# Side-chain preferences of a nanobody directed at a Fic-like C-terminal domain

The starting design was a 124-residue nanobody (VHH), modelled against a protein from the FCB group of bacteria annotated as containing a Fic-like (filamentation induced by cAMP) C-terminal domain.

Target sequence, possibly a single domain: MNGSQSNTRQASDKYPTSSPFILSLILIIGGQQRSTKDLLVAMNLKDRENFMEKYLSPAIREGFIAMLYPDSLRHPRQKYLLTPKGLAIYNSKHEVPFSK

Starting nanobody: QVQLVESGGGSVQAGGSLRLSCAASGSTSSIKTMAWFRQAPGKGREGVAVISGGIYYADAVKGRFTISQDNAKNTLYLQMNSLKPEDTAMYYCAATVLPLPRPLVYYSELYLYWGQGTQVTVSS

Predicted starting complex, target first:
């Protein structure tokens, strides 16, 4: 037997997104509105282009995250927040304890 | 593309020590975070220790467990000292391509690769 774990197989398969990048961003935003700078700090990421390409753009394209100012891409106070679709995933997550 | 194989589990009396190893093979250069999780009978899976830019421990194991990594061997270790009966669990090695920040290191859903587990049993 190859030791398959039936309850934790393929974390991406358990999310509507199928992307751990998008899921991680959803979990960090939650019910807040966050700028790109705040998200980079909160996620401990340094590469802005990689963040936009692998995290933010896909999350917006798939409908989980919206811009606070959708008509002004370069708005000086632009922030990102979860859509109702993104919030549904956020609210459905089991709490993951550090320890019991 | 990544395979993780744990070893080093076993039975020990309370107060004893064990050292777990996790050998990683395959496309390991893409791995940014490695961790140990555990699952006790009748309980959910929980994070134990994580290397992701920094080193993080669950409160229950701080000061007793030490996570380390041998870069040359693609091997992750967990040194477990002062073991208690409540440490009895199946221990899993896990890895992901994401560099996870502290709030996310214990979300098992973010880990892409998992070993089969190694049993640790601590008797009183």
């Amino acid at each position: 037997m190859n030791g398959s774990q039936s309850n934790t197989r393929q974390a991406s398969d358990k999310y509507p997104t199928s992307s751990p990048f998008i899921l991680s961003l959803i979990l960090i935003i939650g019910g807040q509105q966050r700028s790109t700078k705040d998200l980079l700090v909160a996620m401990n990421l340094k590469d802005r282009e990689n963040f936009m390409e692998k995290y933010l753009s896909p999350a917006i394209r798939e409908g989980f995250i919206a811009m606070l100012y959708p008509d002004s891409l370069r708005h000086p106070r632009q922030k990102y927040l979860l859509t109702p679709k993104g919030l549904a995933i956020y609210n459905s997550k089991h709490e993951v304890p550090f320890s019991k | 593309q990544v395979q993780l194989v744990e070893s080093g589990g076993g039975s020990v009396q309370a107060g004893g020590s064990l050292r777990l190893s996790c050998a990683a093979s395959g496309s390991t250069s893409s791995i940014k975070t490695m961790a140990w999780f555990r699952q006790a009978p009748g309980k959910g899976r929980e994070g134990v220790a994580v290397i992701s830019g920094g080193i993080y421990y669950a409160d229950a194991v701080k000061g007793r467990f030490t996570i380390s990594q041998d870069n040359a061997k693609n091997t992750l270790y967990l040194q477990m000292n002062s073991l208690k009966p409540e440490d009895t669990a199946m221990y899993y090695c896990a890895a992901t391509v994401l560099p996870l920040p502290r709030p996310l290191v214990y979300y098992s859903e973010l880990y892409l690769y998992w070993g089969q587990g190694t049993q640790v049993t601590v008797s009183s």

With residues numbered sequentially along each chain, rather than by an antibody scheme, the starting interface lay in CDR3. Val97, Leu98, Leu104, Leu110 and Leu112 covered a largely nonpolar helical surface formed by target Pro20, Phe21, Leu23, Ser24, Leu27 and Ile28. Around them, Pro101 met target Met43, Tyr106 met target Phe98, Tyr107 lay against target Leu27 and Val96, and Glu109 reached target Lys93.

Each variant was built on and compared with the best design so far, called the reference. All structures and binding effects came from computation, not experiment.

## 1. Positions 98 and 107

Proline in place of Leu98, with histidine in place of Tyr107, was predicted to stabilize the complex. Pro98 kept the contacts with target Pro20 and Phe21, while His107 kept target Leu27 but lost Val96 as the pose shifted. These contacts do not explain the gain, although proline may have stiffened the loop. Both swaps entered the reference.

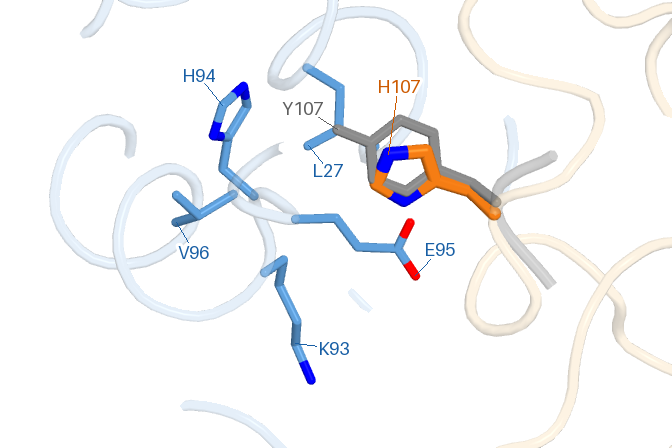
Histidine in place of Tyr107 near target Leu27 and Val96, with the old side chain gray, the new one orange and target residues blue. In every panel, a dashed line is a polar contact in that particular model; a bond that most other predictions lack is treated as absent in the text.

## 2. Positions 98, 110 and 112

With tyrosine in place of Pro98, isoleucine in place of Leu110 and proline in place of Leu112, predicted affinity was far lower. All three original residues had touched target Pro20, and Leu110 had also reached Leu23, Ser24 and Leu27. No reliable pose emerged, perhaps because this shared patch was reshaped from three sides at once.

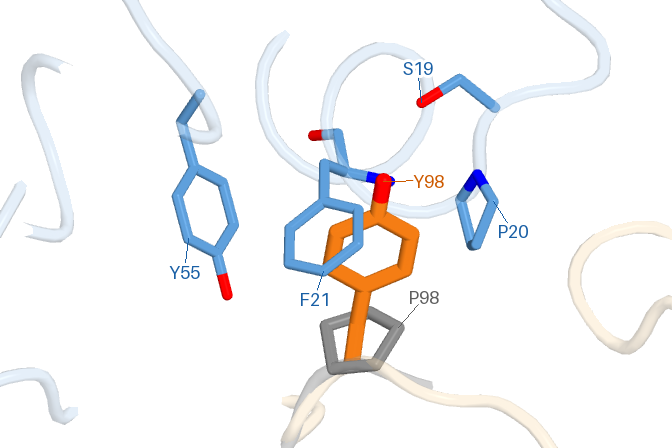
Tyrosine in place of Pro98, overlaid on the earlier pose near target Pro20 and Phe21.

## 3. Positions 101, 109 and 110

Phenylalanine in place of Pro101, tryptophan in place of Glu109 and tyrosine in place of Leu110 made the modelled interaction much weaker. In a shifted pose, Phe101 left target Ile28 and Met43 for a backbone hydrogen bond with Ala42, and Trp109 hydrogen-bonded to the backbone of target Leu27. Tyr110, however, touched only target Ile28. The new bonds apparently could not replace leucine's broad coverage of the helix.

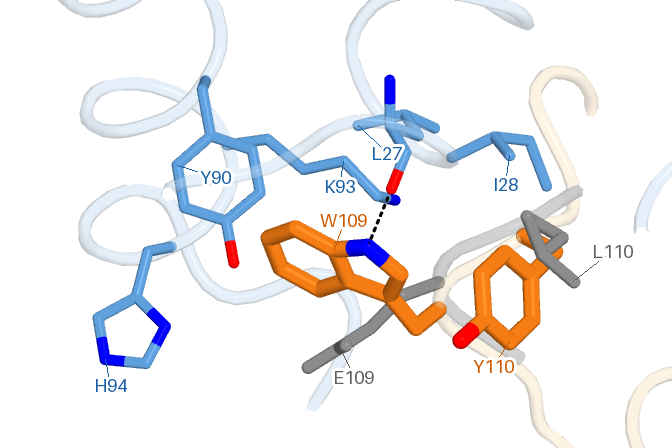
Tyrosine in place of Leu110 and tryptophan in place of Glu109 near target Leu27, Ile28 and Lys93, with the old binder overlaid on the new pose.

## 4. Positions 98 and 99

Phenylalanine in place of Pro98 and methionine in place of Pro99 were computed to be strongly unfavorable. Pro98 had rested on target Pro20 and Phe21, whereas Pro99 only grazed target Leu45 and Tyr55. The variant could not be placed with confidence; losing two consecutive prolines may have loosened the loop.

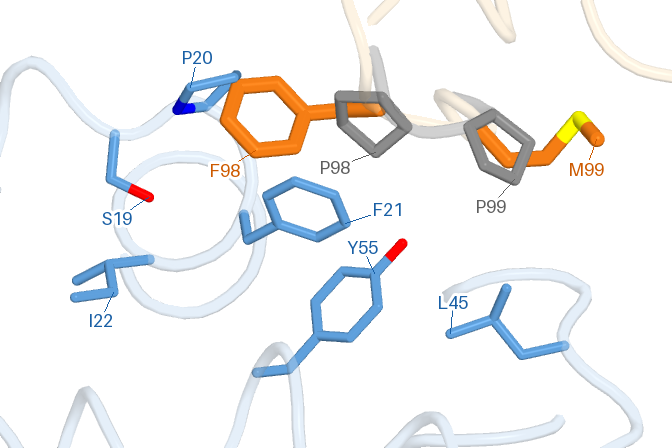
Phenylalanine and methionine in place of Pro98 and Pro99, overlaid on the earlier pose near target Phe21, Leu45 and Tyr55.

## 5. Positions 53 and 112

Lysine in place of Gly53, with glutamine in place of Leu112, raised predicted affinity. Gly53, in CDR2, had made no lasting contact, but lysine reached a target loop and hydrogen-bonded to the backbone of Asn44. Gln112 still lay against target Pro20. The added bond was a plausible source of the gain, and both swaps were carried forward.

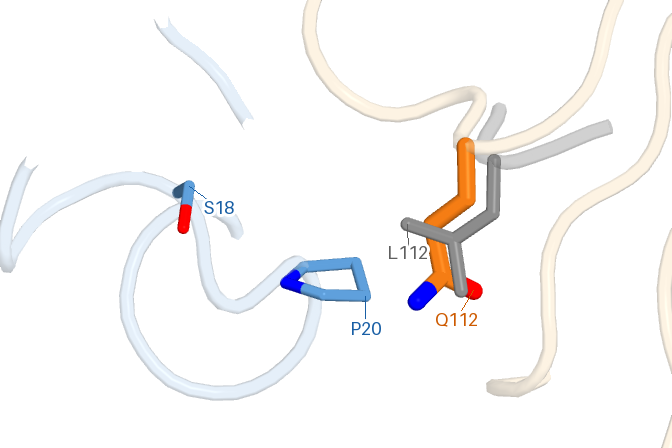
Glutamine in place of Leu112 beside target Ser18 and Pro20.

## 6. Positions 53 and 112 again

For glycine in place of Lys53 and methionine in place of Gln112, the predicted effect was negative. The bond to target Asn44 disappeared and the pose shifted, while Met112 maintained the contact with target Pro20. This pointed toward a contribution from Lys53, without isolating it.

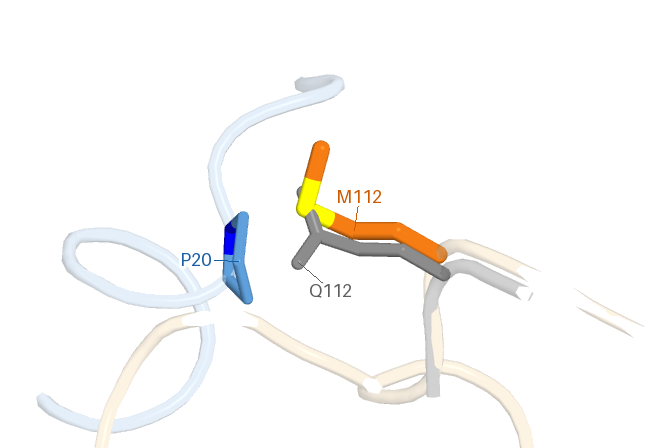
Methionine in place of Gln112 beside target Pro20.

## 7. Positions 106 and 108

Serine in place of Tyr106 and leucine in place of Ser108 left predicted affinity essentially unchanged. Neither position held a steady contact in the reference. After a shift in pose, Ser106 hydrogen-bonded to target Glu95 and Val96, and Leu108 and the nanobody framework also engaged the target's tail. Contacts with this possibly flexible segment seemed to add little, and the swaps were not kept.

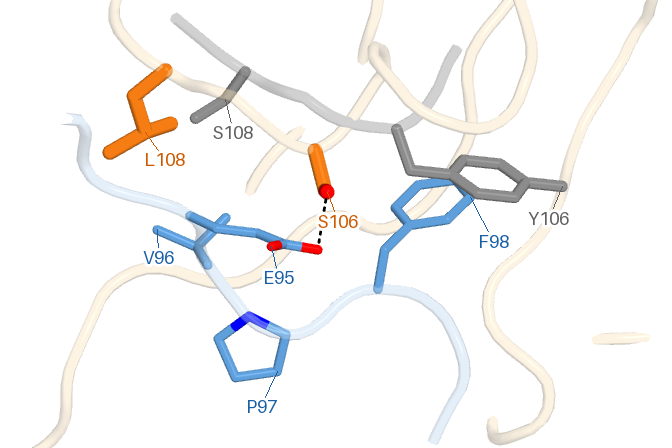
Serine in place of Tyr106 and leucine in place of Ser108 beside target Glu95 to Phe98.

## 8. Positions 107 and 110

Glycine in place of His107 and histidine in place of Leu110 were predicted to destabilize the complex severely. No dependable pose was found. His107 had only brushed target Leu27, Lys93 and His94, so the likelier cause was a polar ring on the nonpolar surface that Leu110 had covered.

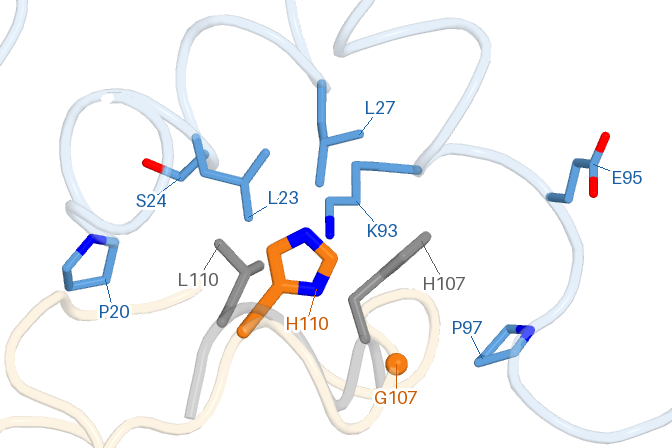
Histidine in place of Leu110 and glycine in place of His107, overlaid on the earlier pose near target Leu23, Leu27 and Lys93.

## 9. Positions 98, 108 and 110

The modelled interaction became far weaker with glycine in place of Pro98, aspartate in place of Ser108 and tyrosine in place of Leu110. Ser108 had lacked a steady partner, but the other two had flanked target Pro20. Removing one side chain there and enlarging the other may explain why the pose became uncertain.

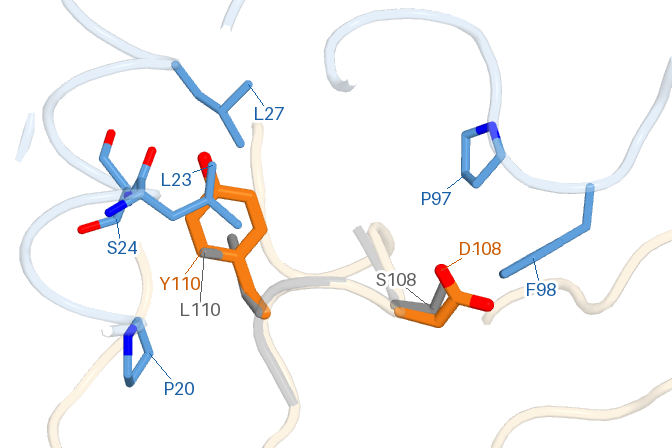
Tyrosine in place of Leu110 and aspartate in place of Ser108, overlaid on the earlier pose near target Leu23, Leu27 and Phe98.

## 10. Positions 99 and 110

Histidine in place of Pro99, with isoleucine in place of Leu110, was computed to be unfavorable. As the pose shifted, His99 lost proline's faint contact with target Leu45, and Ile110 kept target Pro20, Leu23 and Leu27 but lost Ser24. Isoleucine branches closer to the backbone than leucine, so shape may have mattered here as well as hydrophobicity.

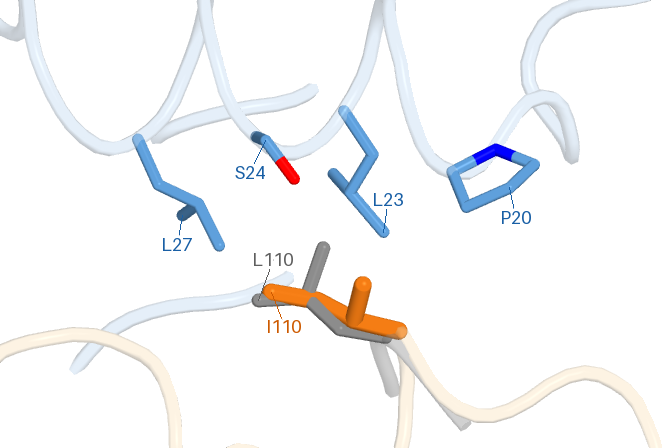
Isoleucine in place of Leu110 among target Pro20, Leu23, Ser24 and Leu27.

## 11. Positions 96 and 101

Isoleucine in place of Thr96 and serine in place of Pro101 had a large negative predicted effect. Thr96 had only skimmed target Pro20, while Pro101 had rested against target Met43. No trustworthy pose remained, possibly because serine offered neither the nonpolar ring nor the rigidity of proline.

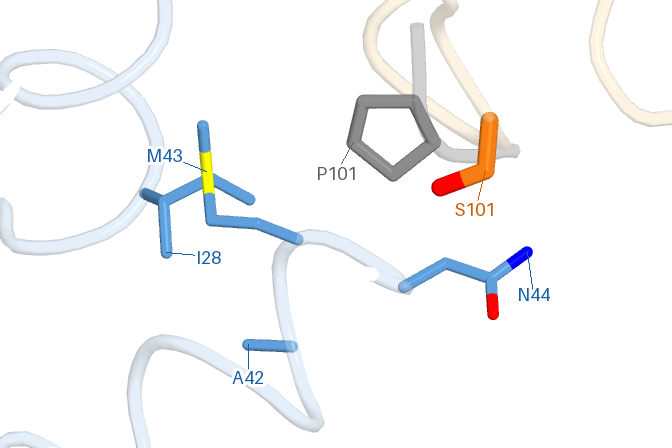
Serine in place of Pro101, overlaid on the earlier pose near target Ala42 and Met43.

## 12. Positions 53 and 104

Predicted affinity fell sharply with leucine in place of Lys53 and valine in place of Leu104. Leu53 touched target Asn44, but its side chain could not form lysine's hydrogen bond. In the shifted pose, Val104 kept target Ile28 and lost Ser24 and Leu27, suggesting that it was too short to span the helix face.

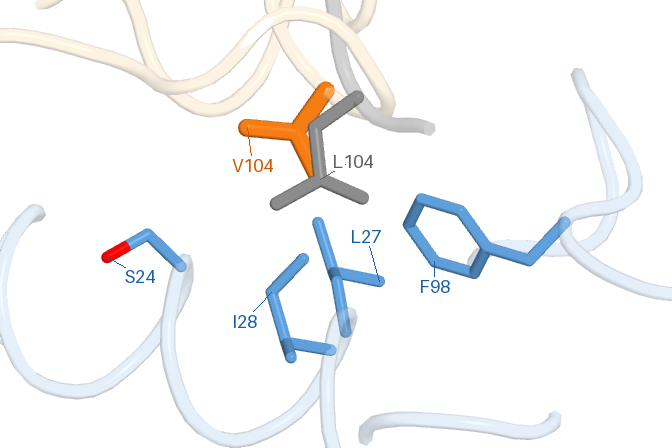
Valine in place of Leu104 near target Ser24, Leu27 and Ile28.

## 13. Positions 98, 103 and 107

Methionine in place of Pro98, serine in place of Pro103 and tyrosine in place of His107 strengthened the modelled interaction. Met98 retained target Pro20 and Phe21 and added Ser24 and Tyr55, as a long, flexible side chain plausibly could. Tyr107 settled against target Leu27, and Ser103 lightly touched target Ile28.

The pose also shifted, giving Pro99 a backbone hydrogen bond to target Asn44. Lys53 lost its own bond there and approached the like-charged target Lys46, and Leu110 lost target Leu27. All three swaps joined the reference, with their separate contributions unresolved.

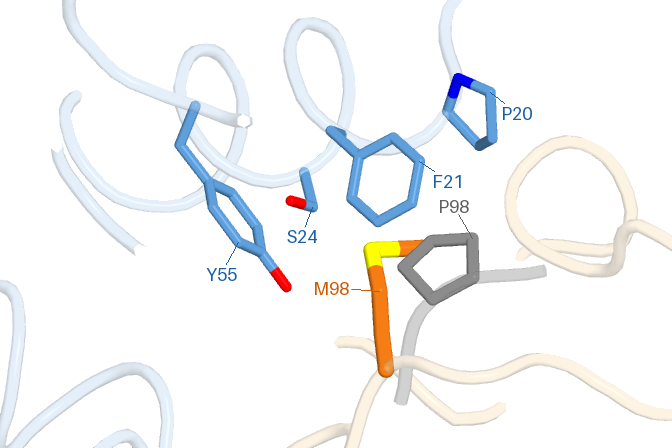
Methionine in place of Pro98 among target Pro20, Phe21, Ser24 and Tyr55.

## 14. Positions 98, 106 and 109

Glutamine in place of Met98, threonine in place of Tyr106 and tryptophan in place of Glu109 were predicted to destabilize the complex greatly. The pose was no longer well defined. Tyr106 had made no steady contact, but the other swaps put an amide into methionine's largely nonpolar site and removed Glu109's salt bridge with target Lys93; either could have been costly.

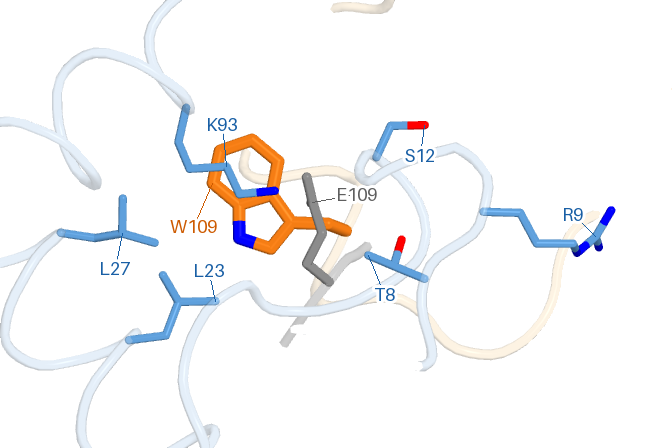
Tryptophan in place of Glu109 near target Leu23, Leu27 and Lys93.

## 15. Positions 100 and 110

Lysine in place of both Leu100 and Leu110 was computed to be highly unfavorable. Leu100 had scarcely reached target Asn44, whereas Leu110 had sat against target Pro20, Leu23 and Ser24. That surface offers no counter-charge for lysine, which may be why no convincing pose was obtained.

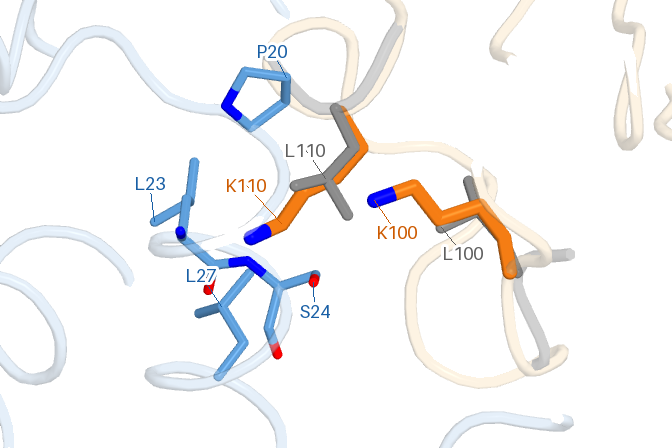
Lysine in place of Leu110 and Leu100, overlaid on the earlier pose with target Pro20, Leu23, Ser24 and Leu27.

## 16. Positions 99 and 110

With leucine in place of Pro99 and asparagine in place of Leu110, the predicted effect was strongly negative. Pro99 had fitted against target Asn44 and Leu45, and Leu110 against the helix at target Pro20. The variant had no secure placement, consistent with both a looser backbone and lost nonpolar packing.

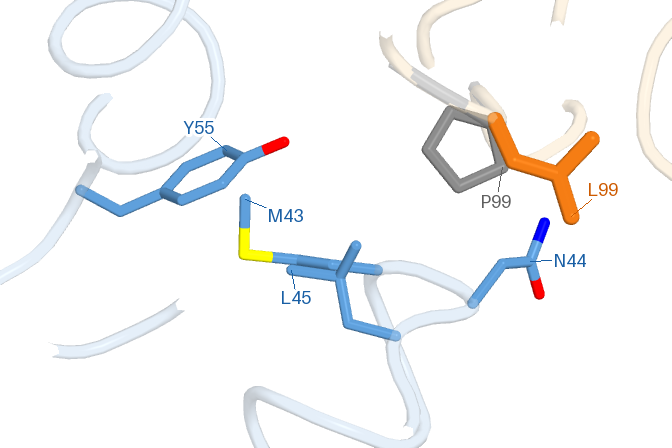
Leucine in place of Pro99, overlaid on the earlier pose near target Asn44, Leu45 and Tyr55.

## 17. Positions 98 and 106

Tryptophan in place of Met98 and glutamine in place of Tyr106 gave much lower predicted affinity. Trp98 gained target Leu45 and a hydrogen bond to the Met43 backbone but abandoned Pro20 and Phe21, and Val97 also left target Phe21. Gln106, previously an unengaged position, met the target's tail. The bulky ring may have pushed CDR3 off the central patch, a loss the peripheral contacts did not repay.

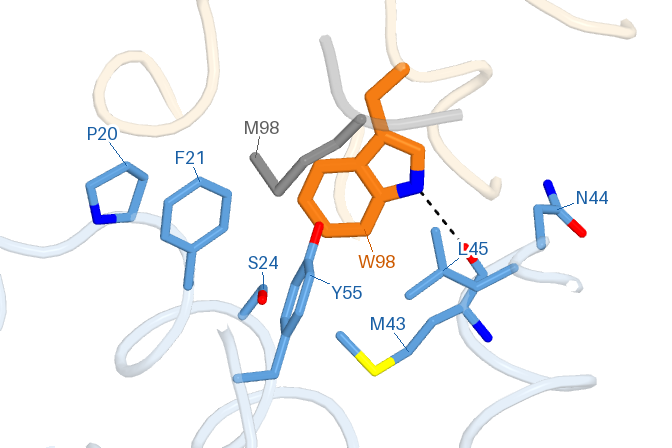
Tryptophan in place of Met98 near target Pro20, Phe21, Met43 and Leu45.

## 18. Positions 103, 106 and 112

Proline in place of Ser103, phenylalanine in place of Tyr106 and methionine in place of Gln112 were computed to be roughly neutral. Neither Pro103 nor Phe106 engaged the target steadily. Met112 added target Phe21 to its Pro20 contact, and Lys53 moved away from target Lys46, without evident benefit. The reference was retained.

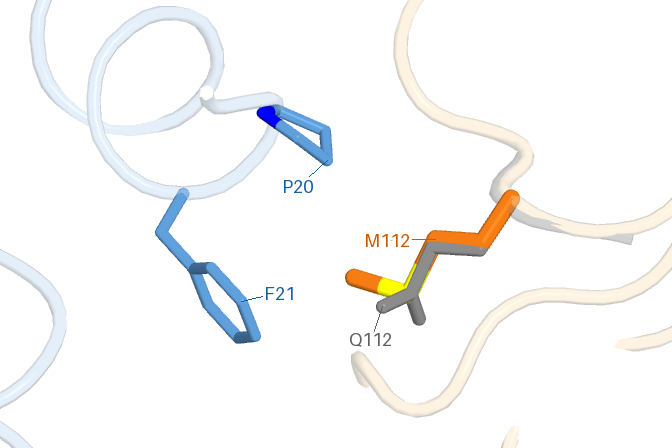
Methionine in place of Gln112 beside target Pro20 and Phe21.

## The final design and what the target favors

The best design was variant 13, with a confidently modelled interface and much higher predicted affinity than the start. It differed by Lys53, Met98, Ser103 and Gln112, position 107 having returned to tyrosine.

Final nanobody: QVQLVESGGGSVQAGGSLRLSCAASGSTSSIKTMAWFRQAPGKGREGVAVISKGIYYADAVKGRFTISQDNAKNTLYLQMNSLKPEDTAMYYCAATVMPLPRSLVYYSELYQYWGQGTQVTVSS

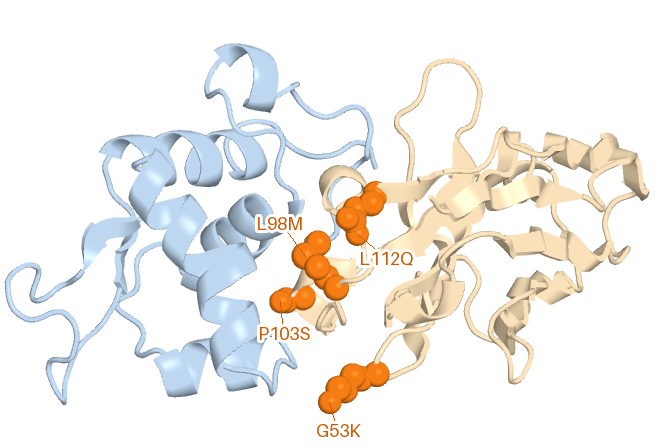
The final complex, with the target pale blue, the binder pale orange and side chains differing from the start as orange spheres.

Because swaps always came in groups, the preferences at single positions are inferences. Above all, the predictions favored nonpolar CDR3 side chains fitted to the target helix from Pro20 to Ile28: Val97, Met98, Leu104 and Leu110. Every variant that replaced Leu110 fared worse, even with isoleucine. Position 98 accommodated leucine, proline and methionine, whereas aromatic residues, glycine and glutamine appeared only in much poorer variants.

Around this core, the predictions favored keeping Pro99 and Pro101 beside target Met43 to Leu45, Lys53 near target Asn44, tyrosine or histidine at 107 near target Leu27, and Glu109 opposite target Lys93. Positions 103, 106 and 112 appeared more tolerant, and extra contacts with the target's tail brought no computed gain. The predictions argued against shortening Leu104, placing polar, charged or bulky side chains at 98 or 110, and trading central packing for peripheral hydrogen bonds.